The target is an endonuclease domain-containing protein from Chryseobacterium, and the sequence used here may be just one domain of it. The site combines a polar, histidine-bearing loop with a partly hydrophobic helix and nearby loop residues. The binder is an antibody Fv. Every structure and every effect on binding described here is a computational prediction, not a measurement.

Target sequence: MIKKKRKLGILSEVLFWKQVRNRNFHHIDFDKQRIFGNYIVDFYVKSLGLVVEIDGESHDSKQEYDLERAKFLENLGLKIFRITDFDVKQNLSVAMNALENFIIEHWSS

Starting design: VH: EVQLQQSGPELVKPGASVKISCKTSGYTSILDEMYWVKQSLGKSLEWIGGNNIGLGGTTYKQFFKGKATLTVDKSSSTAYMELRSLTSEDSAVYYCARLIRTKQGYMDFWGQGTSVTVSS VL: DIVMTQSQKFMSTSVGDRVSVTCKSSQNIGNNVAWYQQKPGQSPKALIYSASNRQSGVPDHFTGSGSGTDFTLTISNVQSADLAEYFCQQTSLLPYTFGGGTKLEIK

In silico complex, binder last:
Amino acid sequence: MIKKKRKLGILSEVLFWKQVRNRNFHHIDFDKQRIFGNYIVDFYVKSLGLVVEIDGESHDSKQEYDLERAKFLENLGLKIFRITDFDVKQNLSVAMNALENFIIEHWSS
Amino acid sequence: EVQLQQSGPELVKPGASVKISCKTSGYTSILDEMYWVKQSLGKSLEWIGGNNIGLGGTTYKQFFKGKATLTVDKSSSTAYMELRSLTSEDSAVYYCARLIRTKQGYMDFWGQGTSVTVSS
Amino acid sequence: DIVMTQSQKFMSTSVGDRVSVTCKSSQNIGNNVAWYQQKPGQSPKALIYSASNRQSGVPDHFTGSGSGTDFTLTISNVQSADLAEYFCQQTSLLPYTFGGGTKLEIK
Repeated sequence: MIKKKRKLGILSEVLFWKQVRNRNFHHIDFDKQRIFGNYIVDFYVKSLGLVVEIDGESHDSKQEYDLERAKFLENLGLKIFRITDFDVKQNLSVAMNALENFIIEHWSS
Repeated sequence: EVQLQQSGPELVKPGASVKISCKTSGYTSILDEMYWVKQSLGKSLEWIGGNNIGLGGTTYKQFFKGKATLTVDKSSSTAYMELRSLTSEDSAVYYCARLIRTKQGYMDFWGQGTSVTVSS
Repeated sequence: DIVMTQSQKFMSTSVGDRVSVTCKSSQNIGNNVAWYQQKPGQSPKALIYSASNRQSGVPDHFTGSGSGTDFTLTISNVQSADLAEYFCQQTSLLPYTFGGGTKLEIK
């Protein structure tokens, strides 16, 4: 049985996808809704082993689920970058710059 | 300081291919990109395509798919653009350029240009 | 593809004047605009990134402004060395298209 992350607003996923689809983000391929074990991640970059998650806030009371999920993904060797739904909707360019800085910081050449 | 050195001018016959090199210094991050730009006489700049230098991703403007092939040799810090099936419409100056977006405030750098002349 | 329009192909001015080169995008691109200067016989040189930020080493009489769809490069106190063609470019979505250019002539 596939355990889904709590659904976020469709708008924020669309806004982020528009930034990264068709290799628009540094010529990198992003996959949407990738499955790892029992979990679906919002976005995945195979070339980096990077997961990008858009987090909702107000009704998420499943902290144990989120911790277990993060541990599972990290045990696979994946790195997780998190953006809030608010930042995607209101501060998208700042969120994309933060993603750039995260990648540079964790994949030094 | 980032510098880009392109190969010299090319005079070629229609139907031939040409491979332009662009040697660069100072790869600074895994997100560094190389772009290629065409400038025909009396025309604007045309973006041809680009690479992610560290990760190898390549993107082309649709018009240039099949005309241009972009590659990178990381060991020599050299990017290449091969143009095939040349016609007189391919006569132009071709530039390589780096656009650094990973830190706000970084600016692109341009090569000196490579003149390609296709003569019958 | 996003179309970048520079409505004036030529502008003529005098030393000491203030000129504005305009650029309009076919859709909202936020601040994702760069400006380039190309002097005769030279390769392009970056002036402005992210609509308003000057490249290191660019004189402060070059100022970028605008957001969304309307962008302006302002050259205050024009100098003879500013004889060049000026291009805008959008950097929001691939392919990163250029404007048609504006040639600045100095009387």

Numbering runs sequentially along each chain and follows no antibody scheme. H: marks the heavy chain, L: marks the light chain, and residues without a prefix belong to the target, so H26 is a target histidine.

At the start, CDR-H1 lies against E100, I103, I104 and W107, while H:L55 in CDR-H2 rests on I28 and L48. Hydrogen bonds from both chains reach R23, N24, H26 and H27. Each step makes replacements in the reference, the best design so far, and is compared with it.

Step 1 tries H:T58D + H:R101N, and predicted binding is sharply reduced. In the reference, H:T58 in CDR-H2 hydrogen-bonds to R23 through its backbone, and H:R101 in CDR-H3 grazes H26 and E100. Losing a positive charge near E100 could hurt, but the variant has no reliable placement on the target, so neither replacement can be singled out.

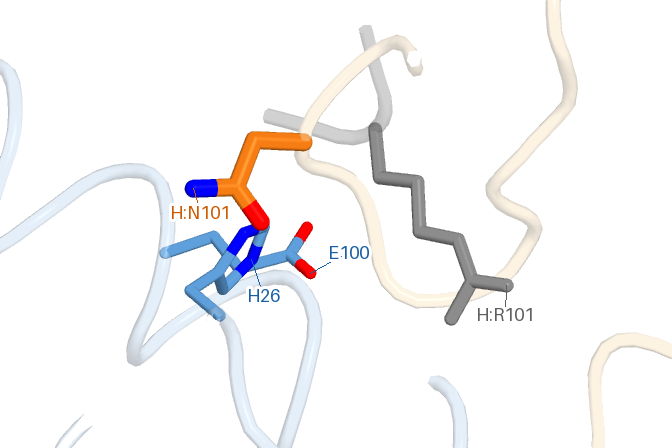
H:R101N near H26 and E100, with the variant laid onto the earlier pose and the old side chain in gray, the new one in orange and target residues in blue. In every panel, a dashed line is a polar contact in that particular model; only those that persist from model to model count as bonds in the text.

Step 2, H:E33I + H:Q104K, comes out far behind in the prediction. H:E33 in CDR-H1 touches and hydrogen-bonds to both H26 and H27, whereas H:Q104 in CDR-H3 has no lasting contact. Isoleucine cannot make those side-chain bonds, but with no dependable model of the complex, their part in the loss is uncertain.

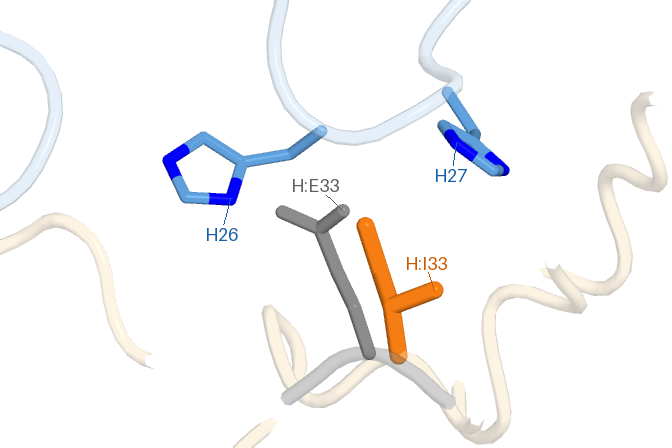
H:E33I beside H26 and H27.

In step 3, H:S29L + H:I30L is predicted to diminish binding. H:L29 gives up the serine's contact with I104. H:L30 still meets I103 and W107, but its neighbor H:L31 loses I103. The extra bulk or altered branching may unsettle the fit of CDR-H1 against the helix.

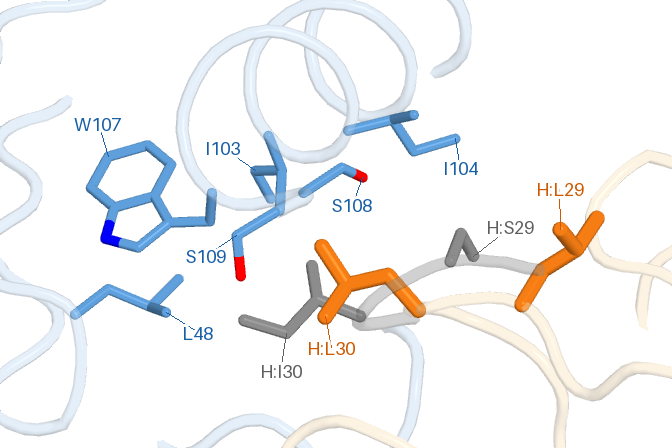
H:S29L + H:I30L with I103, I104 and W107.

Step 4 brings H:G57N + H:T58W, and the predicted effect is strongly negative. H:G57 lies lightly against R23 and H27, next to the backbone bond from H:T58 to R23. Tryptophan may be too large for this part of CDR-H2, though the variant yields no trustworthy pose to show it.

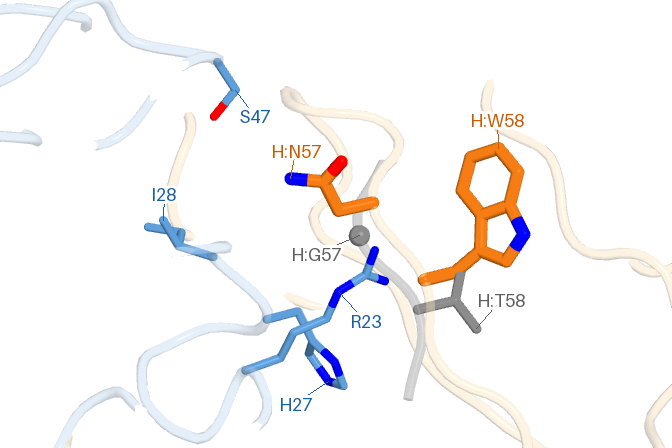
H:G57N + H:T58W near R23 and H27.

With H:E33L + H:Q104Y, step 5 is far inferior by the score. The same positions change as in step 2, again removing the glutamate that bonds to H26 and H27. The complex is again too uncertain to interpret, so the cause could lie at either position.

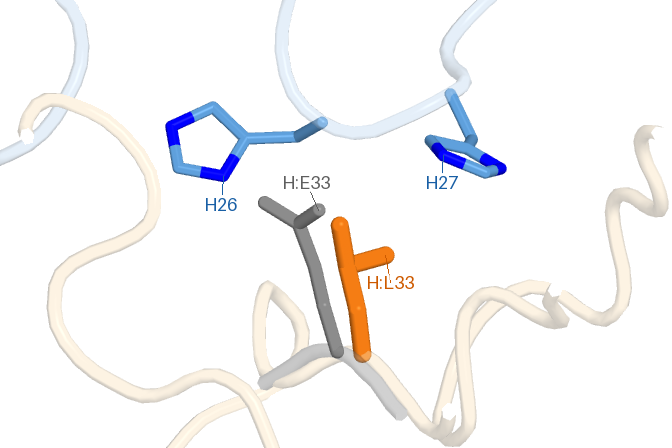
H:E33L beside H26 and H27.

Step 6 combines H:G50N + H:N52D + L:L94Q, and predicted binding drops steeply. In the reference, H:G50 skims H27, H:N52 bonds to the backbone of H26, and L:L94 in CDR-L3 leans on N24 and bonds to it through its own backbone. All three replacements border the histidine loop, and without a credible pose their effects cannot be separated.

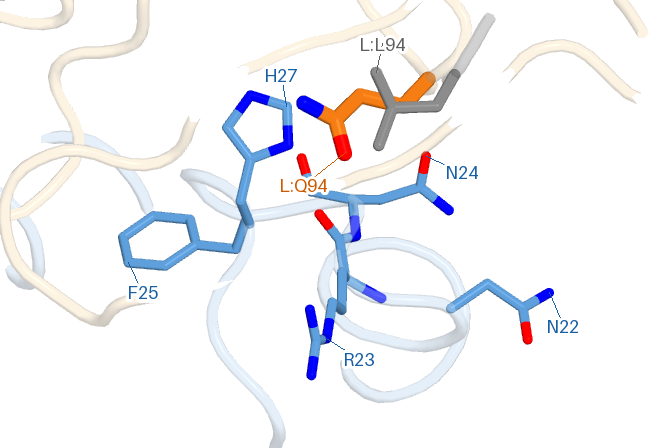
L:L94Q near R23, N24 and H27, with the variant laid onto the earlier pose.

Step 7 makes H:Y106R + H:M107D, which is predicted to boost binding. Neither original CDR-H3 residue holds a contact with the target. H:R106 now forms a salt bridge with E100, as does H:R101, while H:D107 stays off the interface. Pairing the helix's acid with long, positive side chains plausibly outweighs the contacts lost between H:S29 and I104 and between H:E33 and H26. Both replacements enter the reference.

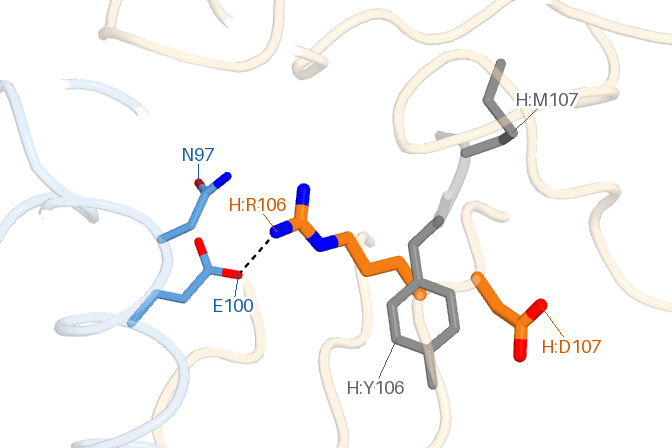
H:Y106R + H:M107D with N97 and E100.

After H:N52S + L:S92N in step 8, predicted binding is essentially unchanged. The shorter H:S52 still touches H27 but loses the bond to the H26 backbone, and H:I30 slips off I103. In CDR-L3, position 92 trades a faint contact with Q19 for a backbone bond to N24. Gains and losses may cancel, and the reference stays.

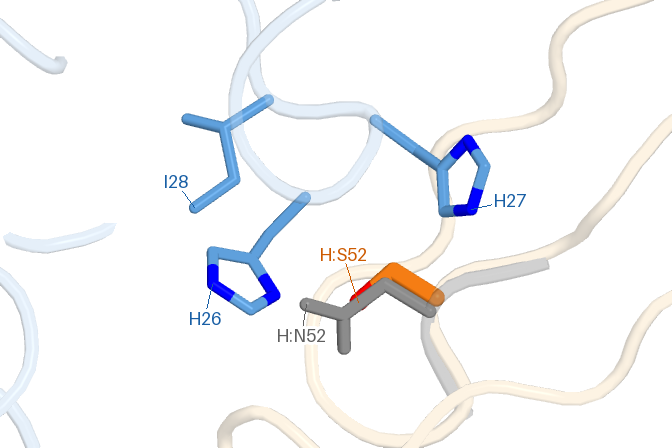
H:N52S beside H26, H27 and I28.

Step 9, H:L31S + L:L94F, has a large negative predicted effect. H:L31 spans H26, E100, I103 and I104, whereas serine only brushes I104. L:F94 keeps a backbone bond to N24 and exchanges contact with H26 for R23, and H:R101 gains a bond to H26. Removing the leucine that links loop and helix is the likelier cause, although it is not tested alone.

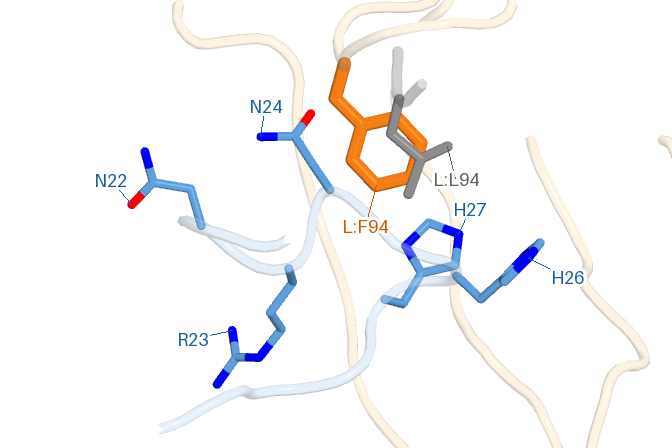
L:L94F with R23, N24, H26 and H27.

Step 10 tests H:R101M + L:L94W and comes out about level in the prediction. Methionine lies against H26, giving up the arginine's salt bridge with E100 and its contact with I104. L:W94 keeps a bond to N24 and adds one to the N22 backbone, but leaves both histidines, and framework residue H:W47 loses H27. The new contacts may offset the old, and neither replacement is kept.

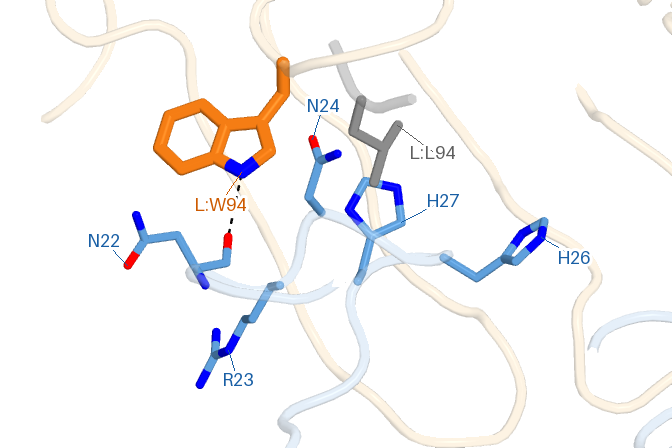
L:L94W with N22, N24, H26 and H27.

In step 11, H:G57N + L:G30R leaves predicted binding much the same. H:N57 settles against R23 and H27 and bonds to the H27 backbone, while L:R30 in CDR-L1 reaches the target's L92. H:T28 and H:L55 gain contacts, but H:I30 loses I103 and H:N52 loses H27. The reference stays. That asparagine fits here points toward H:T58W as the trouble in step 4, although the background differs.

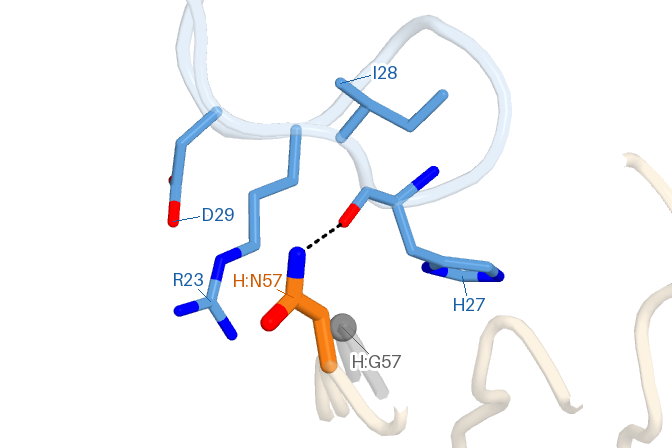
H:G57N with R23, H27 and D29.

Step 12, H:G54K + L:L93I, is superior by the score. The lysine in CDR-H2 just reaches S109, where glycine made no stable contact. L:I93 only grazes N24, whereas leucine lay against both Q19 and N24. H:E33 regains its close fit with H26, and H:N52 loses H27. These contacts do not explain the gain. Both replacements are carried forward.

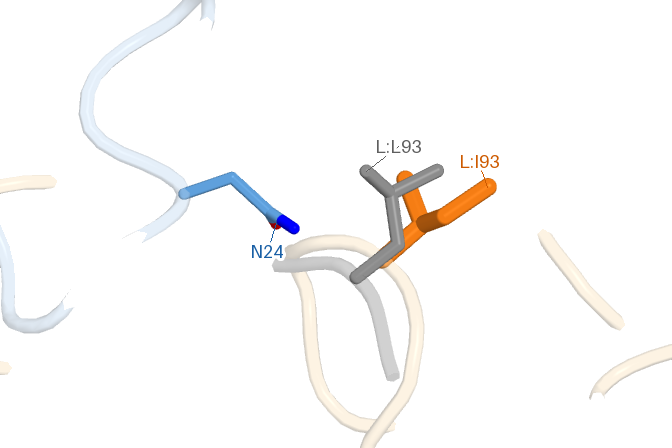
L:L93I beside N24, with the old binder laid onto the new pose.

Step 13 pairs H:E33I + H:L99N, and predicted binding is reduced. Isoleucine still sits against H26 and H27 but without the glutamate's hydrogen bonds, and position 99 in CDR-H3 stays clear of the target. H:G50 gains a backbone bond to H27, while H:L31 loses its bond to H26, and L:S92 and L:L94 lose theirs to N24. A looser hold on the loop may account for the decline.

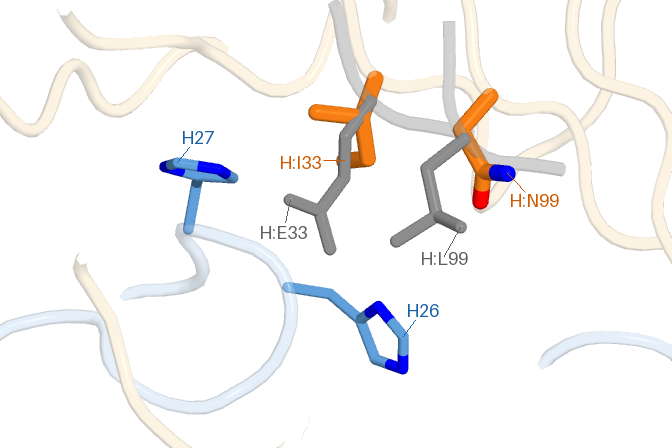
H:E33I + H:L99N with H26 and H27.

Step 14, H:L31I + L:L94F, comes out behind in the prediction. H:I31 touches the same residues as leucine but loses the backbone bond to H26. L:F94 adds contact with R23, and L:Y96 loses its bond to the N24 backbone. New contacts from H:I30, H:G50 and H:N52 do not appear to compensate. The milder loss than in step 9 suggests that hydrophobic bulk matters at H:31, though the phenylalanine could contribute to both results.

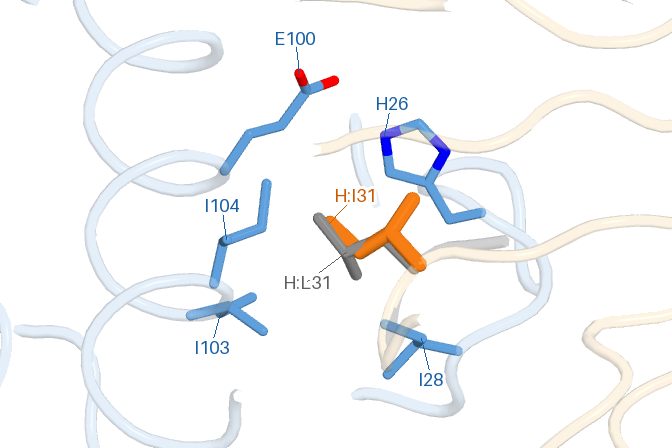
H:L31I with H26, E100, I103 and I104.

For H:G50H + H:N51T in step 15, the predicted effect is heavily negative. Both original CDR-H2 residues lightly touch H27, and the variant cannot be placed with confidence. As in step 6, a side chain replaces H:G50, so crowding near H27 is a possible cause.

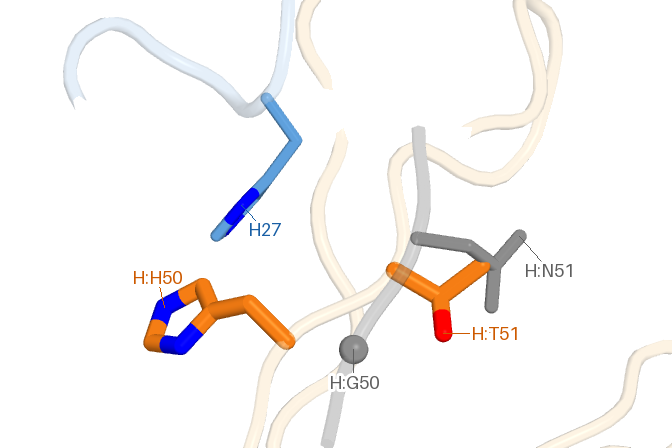
H:G50H + H:N51T beside H27.

Step 16 introduces H:E33I + H:T58L + L:Y96E, and predicted binding is improved. H:I33 rests against both histidines without bonding to them, and H:L58 keeps the backbone bond to R23. L:E96 drops the tyrosine's bond to N24, and H:L31 and L:S92 also lose backbone bonds. In exchange, the backbones of H:G50 and H:G57 bond to H27, and L:L94 keeps its bond to N24 while reaching R23.

The loop seems to settle into a different set of hydrogen bonds. Since H:E33I also appears in steps 2 and 13, its effect may depend on its partners, or those partners may drive the outcomes. All three replacements join the reference.

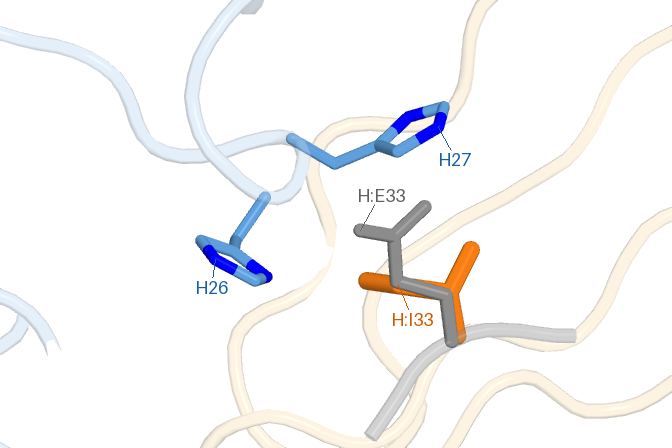
H:E33I against H26 and H27.

Step 17, H:G57D + H:T102F, is far inferior by the score. Aspartate forms a salt bridge with R23, but loses the glycine's backbone bond to H27 and sits close to the negative D29. Position 102 in CDR-H3 only brushes I104, before and after. Since neutral asparagine is tolerated at H:57 in step 11, charge repulsion is a reasonable suspect, though the phenylalanine may share the blame.

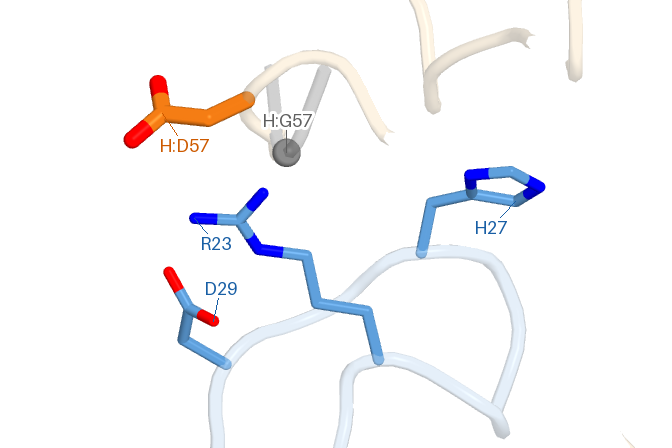
H:G57D with R23, H27 and D29.

In step 18, H:L55T + H:T102I is predicted to diminish binding greatly. H:T55 still meets I28 and L48 and adds S47, but offers this hydrophobic patch a smaller, more polar side chain. H:I102 hardly reaches I104. H:K103 gains a salt bridge with E105, while the bond from H:G57 to H27 and the bridge from H:R106 to E100 disappear. Either replacement could be responsible, especially as H:T102 also changes in step 17.

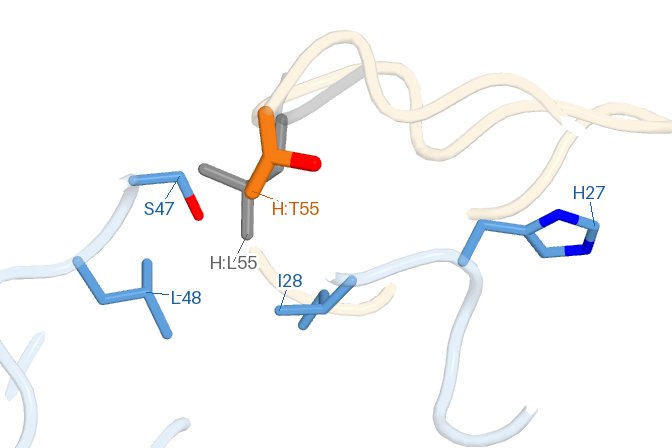
H:L55T with I28, S47 and L48.

The best design overall is the one from step 16, carrying H:E33I + H:G54K + H:T58L + H:Y106R + H:M107D + L:L93I + L:Y96E. It comes out far ahead of the start in the prediction, with a confidently modelled interface.

Final design: VH: EVQLQQSGPELVKPGASVKISCKTSGYTSILDIMYWVKQSLGKSLEWIGGNNIKLGGLTYKQFFKGKATLTVDKSSSTAYMELRSLTSEDSAVYYCARLIRTKQGRDDFWGQGTSVTVSS VL: DIVMTQSQKFMSTSVGDRVSVTCKSSQNIGNNVAWYQQKPGQSPKALIYSASNRQSGVPDHFTGSGSGTDFTLTISNVQSADLAEYFCQQTSILPETFGGGTKLEIK

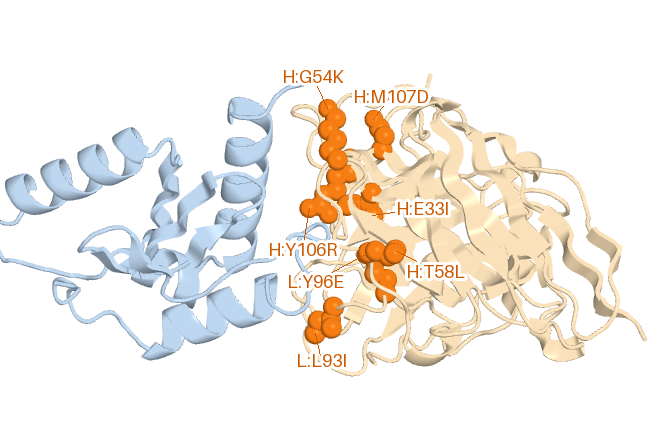
The whole final complex, with the target in pale blue, the binder in pale orange and side chains that differ from the start as orange spheres.

For this target, the predictions favor aliphatic side chains on the hydrophobic surfaces: H:I30 against L48, I103 and W107, H:L31 spanning H26 and the helix, and H:L55 on I28 and L48. They also favor positive charge facing E100, supplied by H:R106 and H:R101. The latter additionally bonds to N97 and N101 in the final model, although one variant tolerates methionine there.

On the histidine loop, the predictions favor a close fit and hydrogen bonds involving the backbone. H:G50 and H:G57 bond to H27, H:N52 to H26, H:L58 to R23 and L:L94 to N24. H:W47 lies against H27, and H:I33 suits both histidines in the company of H:L58 and L:E96.

The changes to avoid are less certain, because every step alters several residues. The predictions disfavor small polar residues at H:31 or H:55, leucines together at H:29 and H:30, a side chain at H:50, an acid at H:57 near D29, aspartate or tryptophan at H:58, and larger hydrophobic residues at H:102.